# A minibinder against a DjlA N-terminal domain protein

The surface covered by the binder was largely helical, with a hydrophobic patch bordered by glutamines on one side and a glutamate-rich loop on the other. It belonged to a co-chaperone DjlA N-terminal domain-containing protein from Minwuia.

Target sequence: MALKMSPHSALVHVMVLTACADKELAEQEIILMSEMIRILPAFRGYDLDDLSADSESCLGYLEKEEGLEELMRDVADALPPRLAETAYALACDVAAADGEASQPELQVLMIIRQSLGVGRLPAAAIERGSRARMMAI

Starting binder, 88 residues: SIEESVKKVLKQSRENRKNGKGKKADNRIILHIASWHIRQDASEEVIEEIREYAEDFISDGEEVPMAKKLLEIVEEAEEEKEEEEENQ

Every verdict on binding came from a prediction of the interface, so neither structures nor outcomes were measured. Each round mutated the best design so far and was compared with it. Mutations always refer to the binder, and the residues they touched belong to the target.

## The edges of the interface

Round 1 combined I30L + P65L. I30, on the binder's second helix, grazed the target's P104, while P65, on the fourth, brushed E65. Computed binding went down sharply. L30 rested against P104 and L65 remained marginal, so the contacts did not explain the loss.

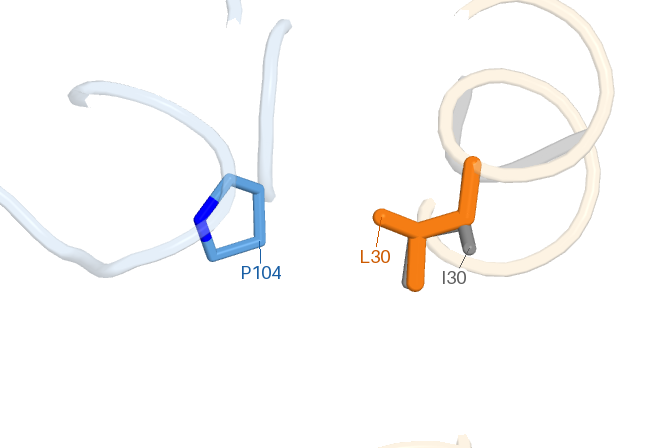
I30L beside the target's P104, with the old side chain gray, the new one orange and target residues blue. Throughout, dashed lines are the polar contacts of just the one model drawn; the description keeps to bonds found in a majority of the models.

In round 2, S5L replaced a first-helix serine that hydrogen-bonded to the target's Q103 and Q107. The mutation was predicted to be very harmful. Leucine only skimmed those glutamines, although binder I33 gained contact with P104. Its bulk may have suited this polar spot poorly.

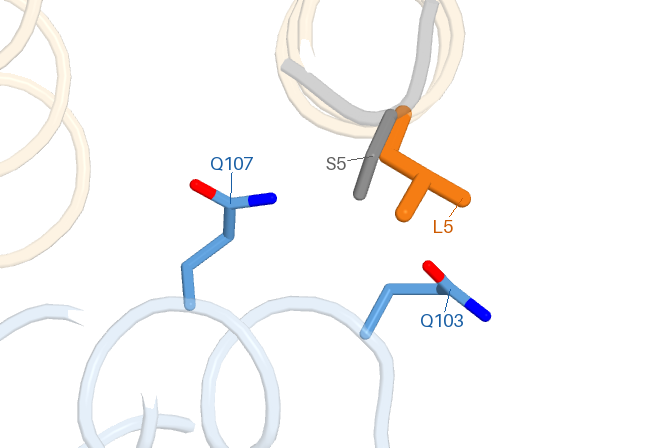
S5L with the target's Q103 and Q107.

Round 3 tried M66E, on the fourth helix, where methionine lightly touched the target's E65. Predicted affinity decreased steeply. The new glutamate lay loosely along target residues L62 through E65, and binder D26 lost contact with D22. Adding negative charge beside an acidic loop probably caused repulsion.

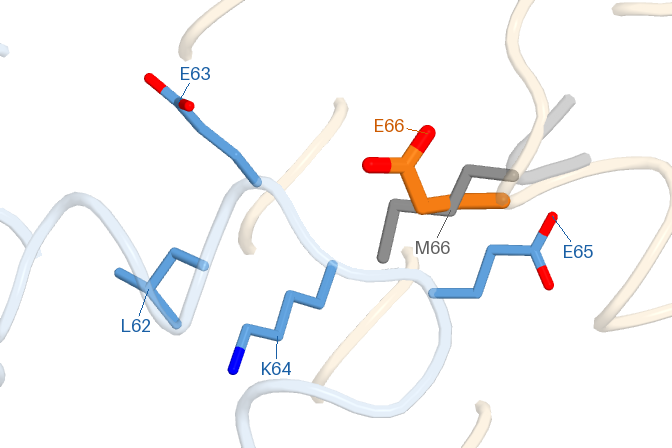
M66E with the target's L62, E63, K64 and E65.

Round 4 brought R28M + I29L + K69N. R28 had grazed the target's L62 and E63, I29 sat against A21 and L62, and K69 lay against E65 and E66, forming a salt bridge with the latter. Computed binding went far down. The variant could not be placed reliably, leaving its contacts unknown. Losing two positive charges near the glutamates was one possible cause.

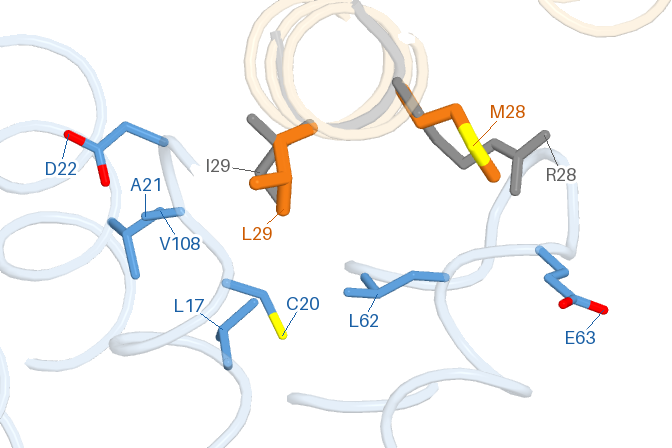
I29L and R28M, laid onto the earlier design's pose, near target residues including A21, L62 and E63.

Round 5 returned to the serine that hydrogen-bonded to the target's Q103 and Q107, this time with S5G. Predicted affinity increased, and this became the best design so far. Glycine made little contact with either glutamine, but binder R28 gained a salt bridge to E63. Taken with the leucine result, this suggested that small size mattered more here than hydrogen bonding.

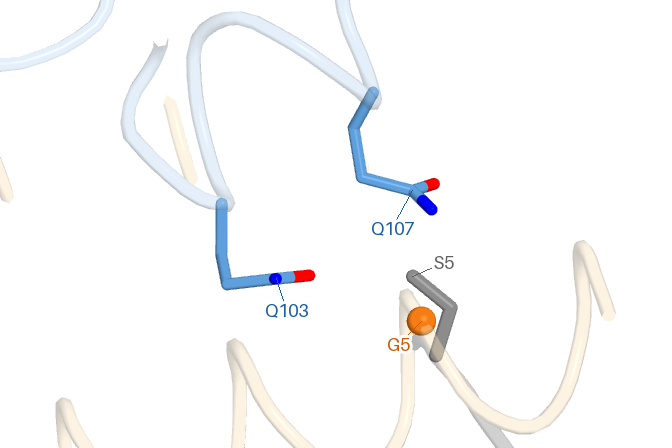
S5G with the target's Q103 and Q107.

In round 6 came I2V + D26Y + K69S. I2 leaned on the target's M110, D26 brushed D22 and K23, and K69 still bridged to E66. The set was predicted to be harmless but no improvement, and was set aside. V2 kept M110, Y26 reached D22 and P104, and S69 touched E65 without a salt bridge. Binder I30 and W36 also gained contacts, so gains and losses may have cancelled.

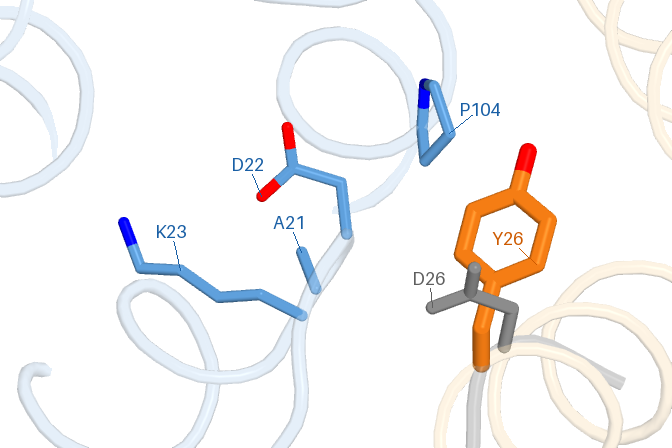
D26Y with the target's A21, D22, K23 and P104.

## The acidic loop and its neighbours

Round 7 paired S35R + M66F. S35, on the second helix, hydrogen-bonded to the target's E69, and M66 now rested on E65. Computed binding went up, and both mutations were carried forward. R35 formed salt bridges with the target's E66 and E69 and a hydrogen bond to the backbone of E65, while F66 stayed against E65. Binder W36 gained contact with L68 and E69, although binder K69 lost its bridge. A long, positive side chain plausibly suited these glutamates, but neither mutation was tested alone.

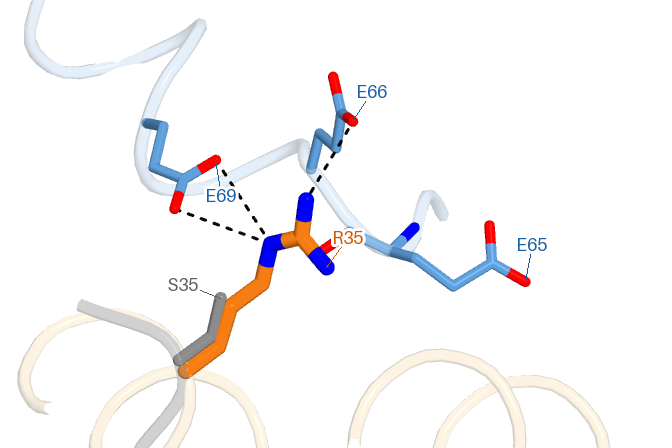
S35R with the target's E65, E66 and E69.

K8Q, in round 8, altered a first-helix lysine that just reached the target's Q103. Predicted affinity held steady, and lysine stayed. Glutamine made equally faint contact, suggesting that the charge contributed little there.

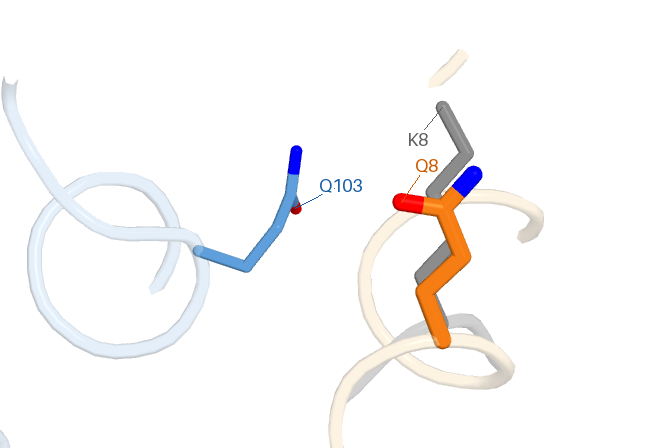
K8Q beside the target's Q103.

Round 9 tested R39T + F66V, replacing an arginine salt-bridged to the target's E69 and the ring lying against E65. This pair was predicted to be harmful. Both shorter side chains hardly reached their partners, though binder R28 gained contact with L62. Lost reach or lost charge could have been responsible.

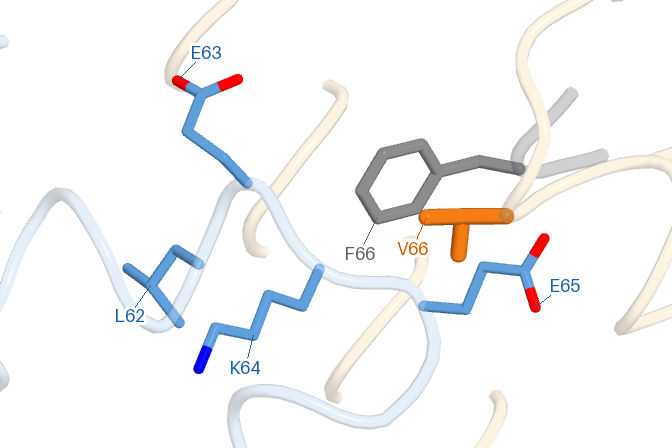
F66V with the target's L62, E63, K64 and E65.

Round 10 changed only the ring against the target's E65, with F66D. Computed binding went down. Aspartate scarcely touched E65, and binder R35 and R39 both lost their salt bridges to E69. As with M66E, an acid seemed ill-suited to this loop, and losing the ring may have added to the cost.

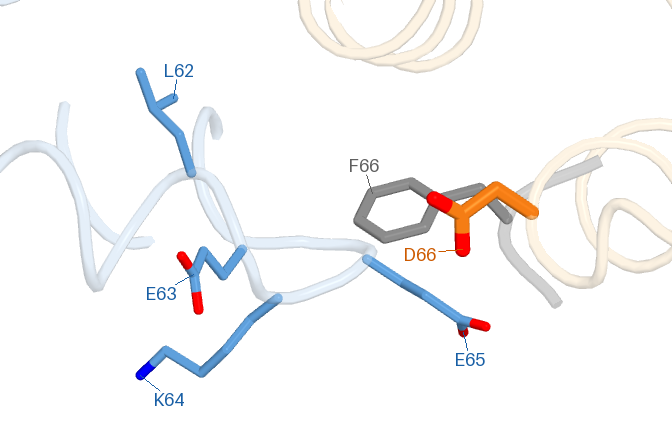
F66D with the target's L62, E63, K64 and E65.

## The central helix and the hydrophobic patch

In round 11, I29M replaced the isoleucine then resting on the target's A21. The swap was predicted to be harmless, without a gain, and was not kept. Methionine touched L17 and C20 as well as A21. The site apparently accepted another hydrophobic shape without rewarding the extra reach.

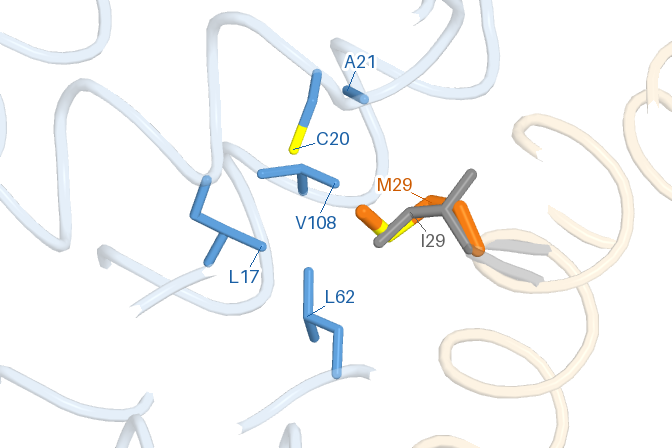
I29M with the target's L17, C20, A21, L62 and V108.

Round 12 combined D26Q + R39K + E79K. D26 hydrogen-bonded to the backbone of the target's K23, R39 bridged to E69, and E79, on the fourth helix, had no lasting target contact. The trio was predicted to be helpful and became the best design so far. Q26 lay against D22 and hydrogen-bonded to it, K39 touched E69 without a salt bridge, and K79 made no steady contact either. Binder I29 regained L62. Removing two acids may have eased the approach to an acidic surface, though no single mutation could be credited.

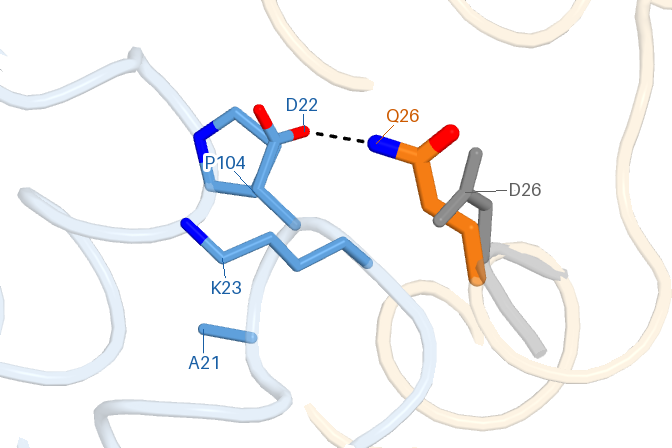
D26Q with the target's A21, D22, K23 and P104.

Round 13 tried K8Q + W36F. K8 now lay against the target's Q103, and W36 spanned L68, E69, M72 and I111. Computed binding stayed about level, so neither was adopted. Q8 kept Q103, while F36 contacted M110 and I111. A smaller aromatic ring seemed able to serve by using a different part of the patch.

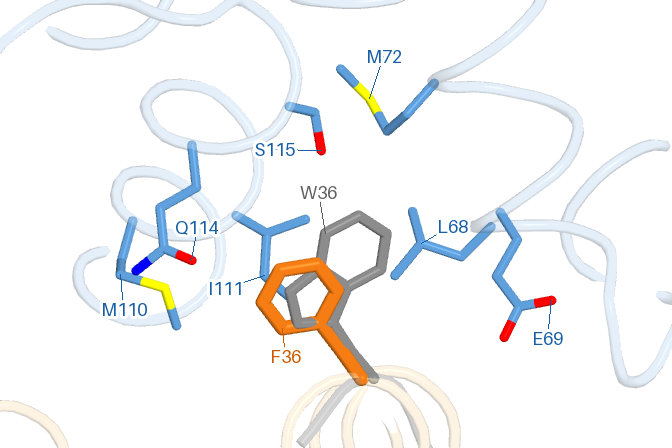
W36F with target residues including L68, M72, M110 and I111.

R35K followed in round 14. The arginine lay along the target's E65, E66 and E69, hydrogen-bonding to the backbone of E65 and bridging to E69. Predicted affinity was essentially unchanged, and arginine remained. Lysine kept the backbone bond and bridged to E66 and E69, apparently doing a similar job. Elsewhere, binder H32, W36 and H37 gained contacts while R28 and K69 lost some.

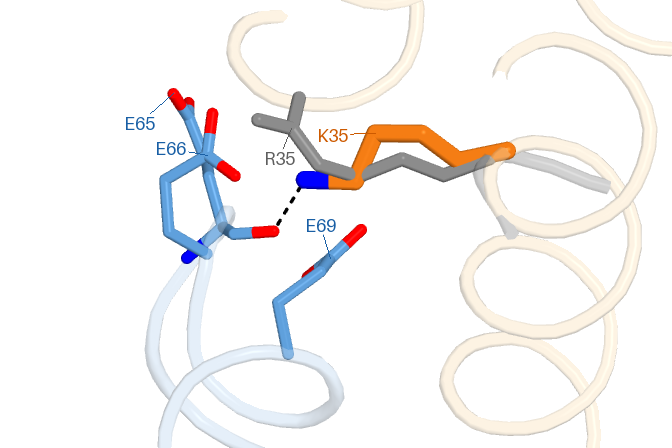
R35K with the target's E65, E66 and E69.

## Across the binding face

Round 15 made the substitution K69R, where the binder's lysine rested on the target's E65. It was predicted to be neutral and was left behind. Arginine offered the same contact and charge, which probably explained the tie.

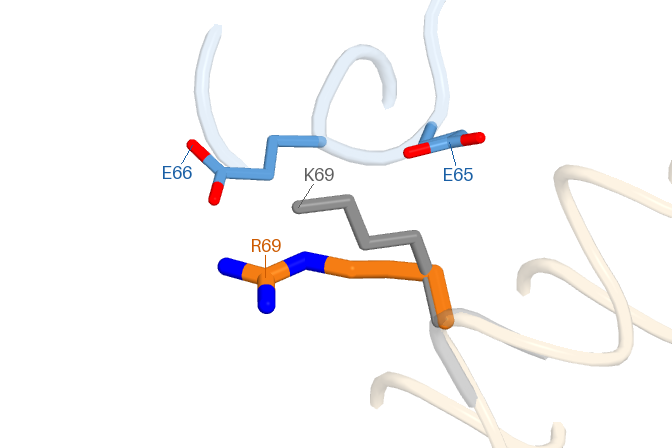
K69R with the target's E65 and E66.

Round 16 introduced I2L + I29D + H37F. I2 touched the target's M110 and made a backbone hydrogen bond to Q107, I29 sat against A21 and L62, and H37 hydrogen-bonded to Q107. Predicted affinity decreased greatly. L2 had no stable contact, and F37 lay against Q107 and M110 without the hydrogen bond. D29 bonded to the backbone of D22 but brought two negative charges close together, and binder R28 lost its bridge to E63. An acid in a hydrophobic site was a plausible cause, though all three mutations could have contributed.

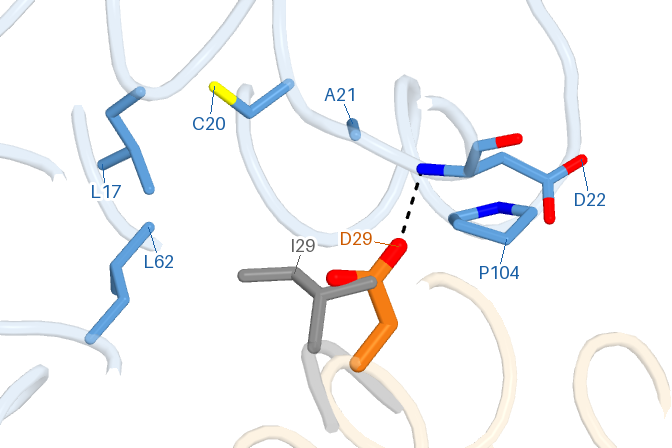
I29D with target residues including A21, D22 and L62.

In round 17, R35H replaced the arginine that ran along the target's E65 and E66 and bridged to E69. Computed binding showed no real change, and the mutation was not retained. Histidine touched only E69, while binder F66 and K69 gained loop contacts and R28, I29 and H32 each lost one. The salt bridge from position 35 therefore seemed dispensable, perhaps because other residues compensated.

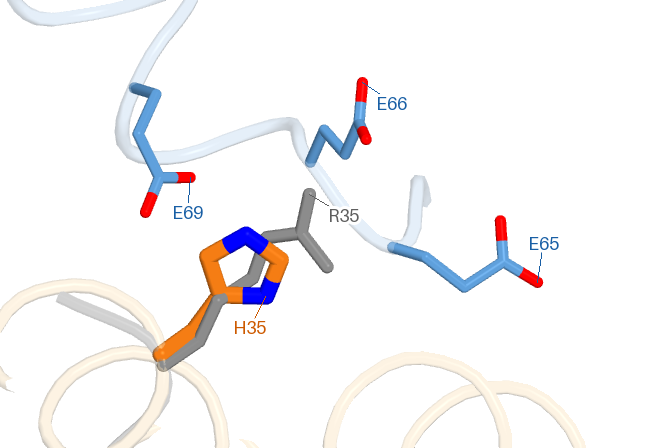
R35H with the target's E65, E66 and E69.

## The whole interface

The best design overall came from round 12 and carried S5G + D26Q + S35R + R39K + M66F + E79K. Its predicted affinity was far above that of the start, and its interface was modelled with confidence.

Final sequence: SIEEGVKKVLKQSRENRKNGKGKKAQNRIILHIARWHIKQDASEEVIEEIREYAEDFISDGEEVPFAKKLLEIVEEAEKEKEEEEENQ

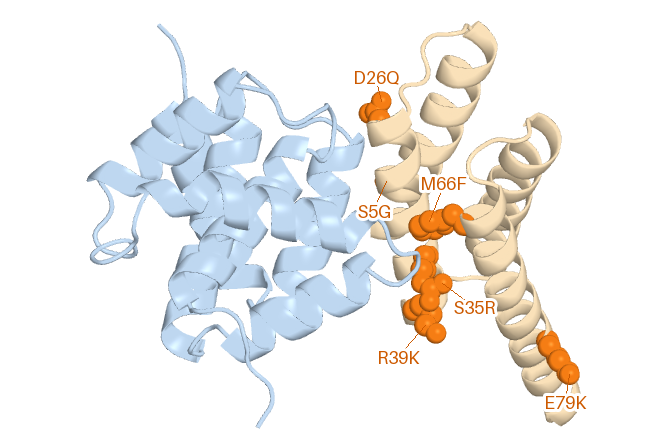
The whole final complex, with the target pale blue, the binder pale orange and side chains that differ from the start as orange spheres.

The binder's second helix carried most of the modelled interface. The predictions favored a hydrophobic residue at position 29, against the target's A21 and L62, and an aromatic ring at 36, near I111. Binder H32 gripped the region around L62 and I33 lay against Q107, though neither was varied. Binder H37 hydrogen-bonded to Q107. On the first helix, I2 and V9 covered the target's M110, Q103 and P104, and glycine was preferred at position 5.

Along the target's glutamates, the predictions favored positive or neutral binder side chains: arginine at 28, arginine, lysine or histidine at 35, lysine at 39, and a large uncharged residue at 66. Glutamine at 26 suited the target's D22, as part of a combined change. The clearest things to avoid were leucine at binder position 5 and an acid at 66, and probably an acid at 29 as well.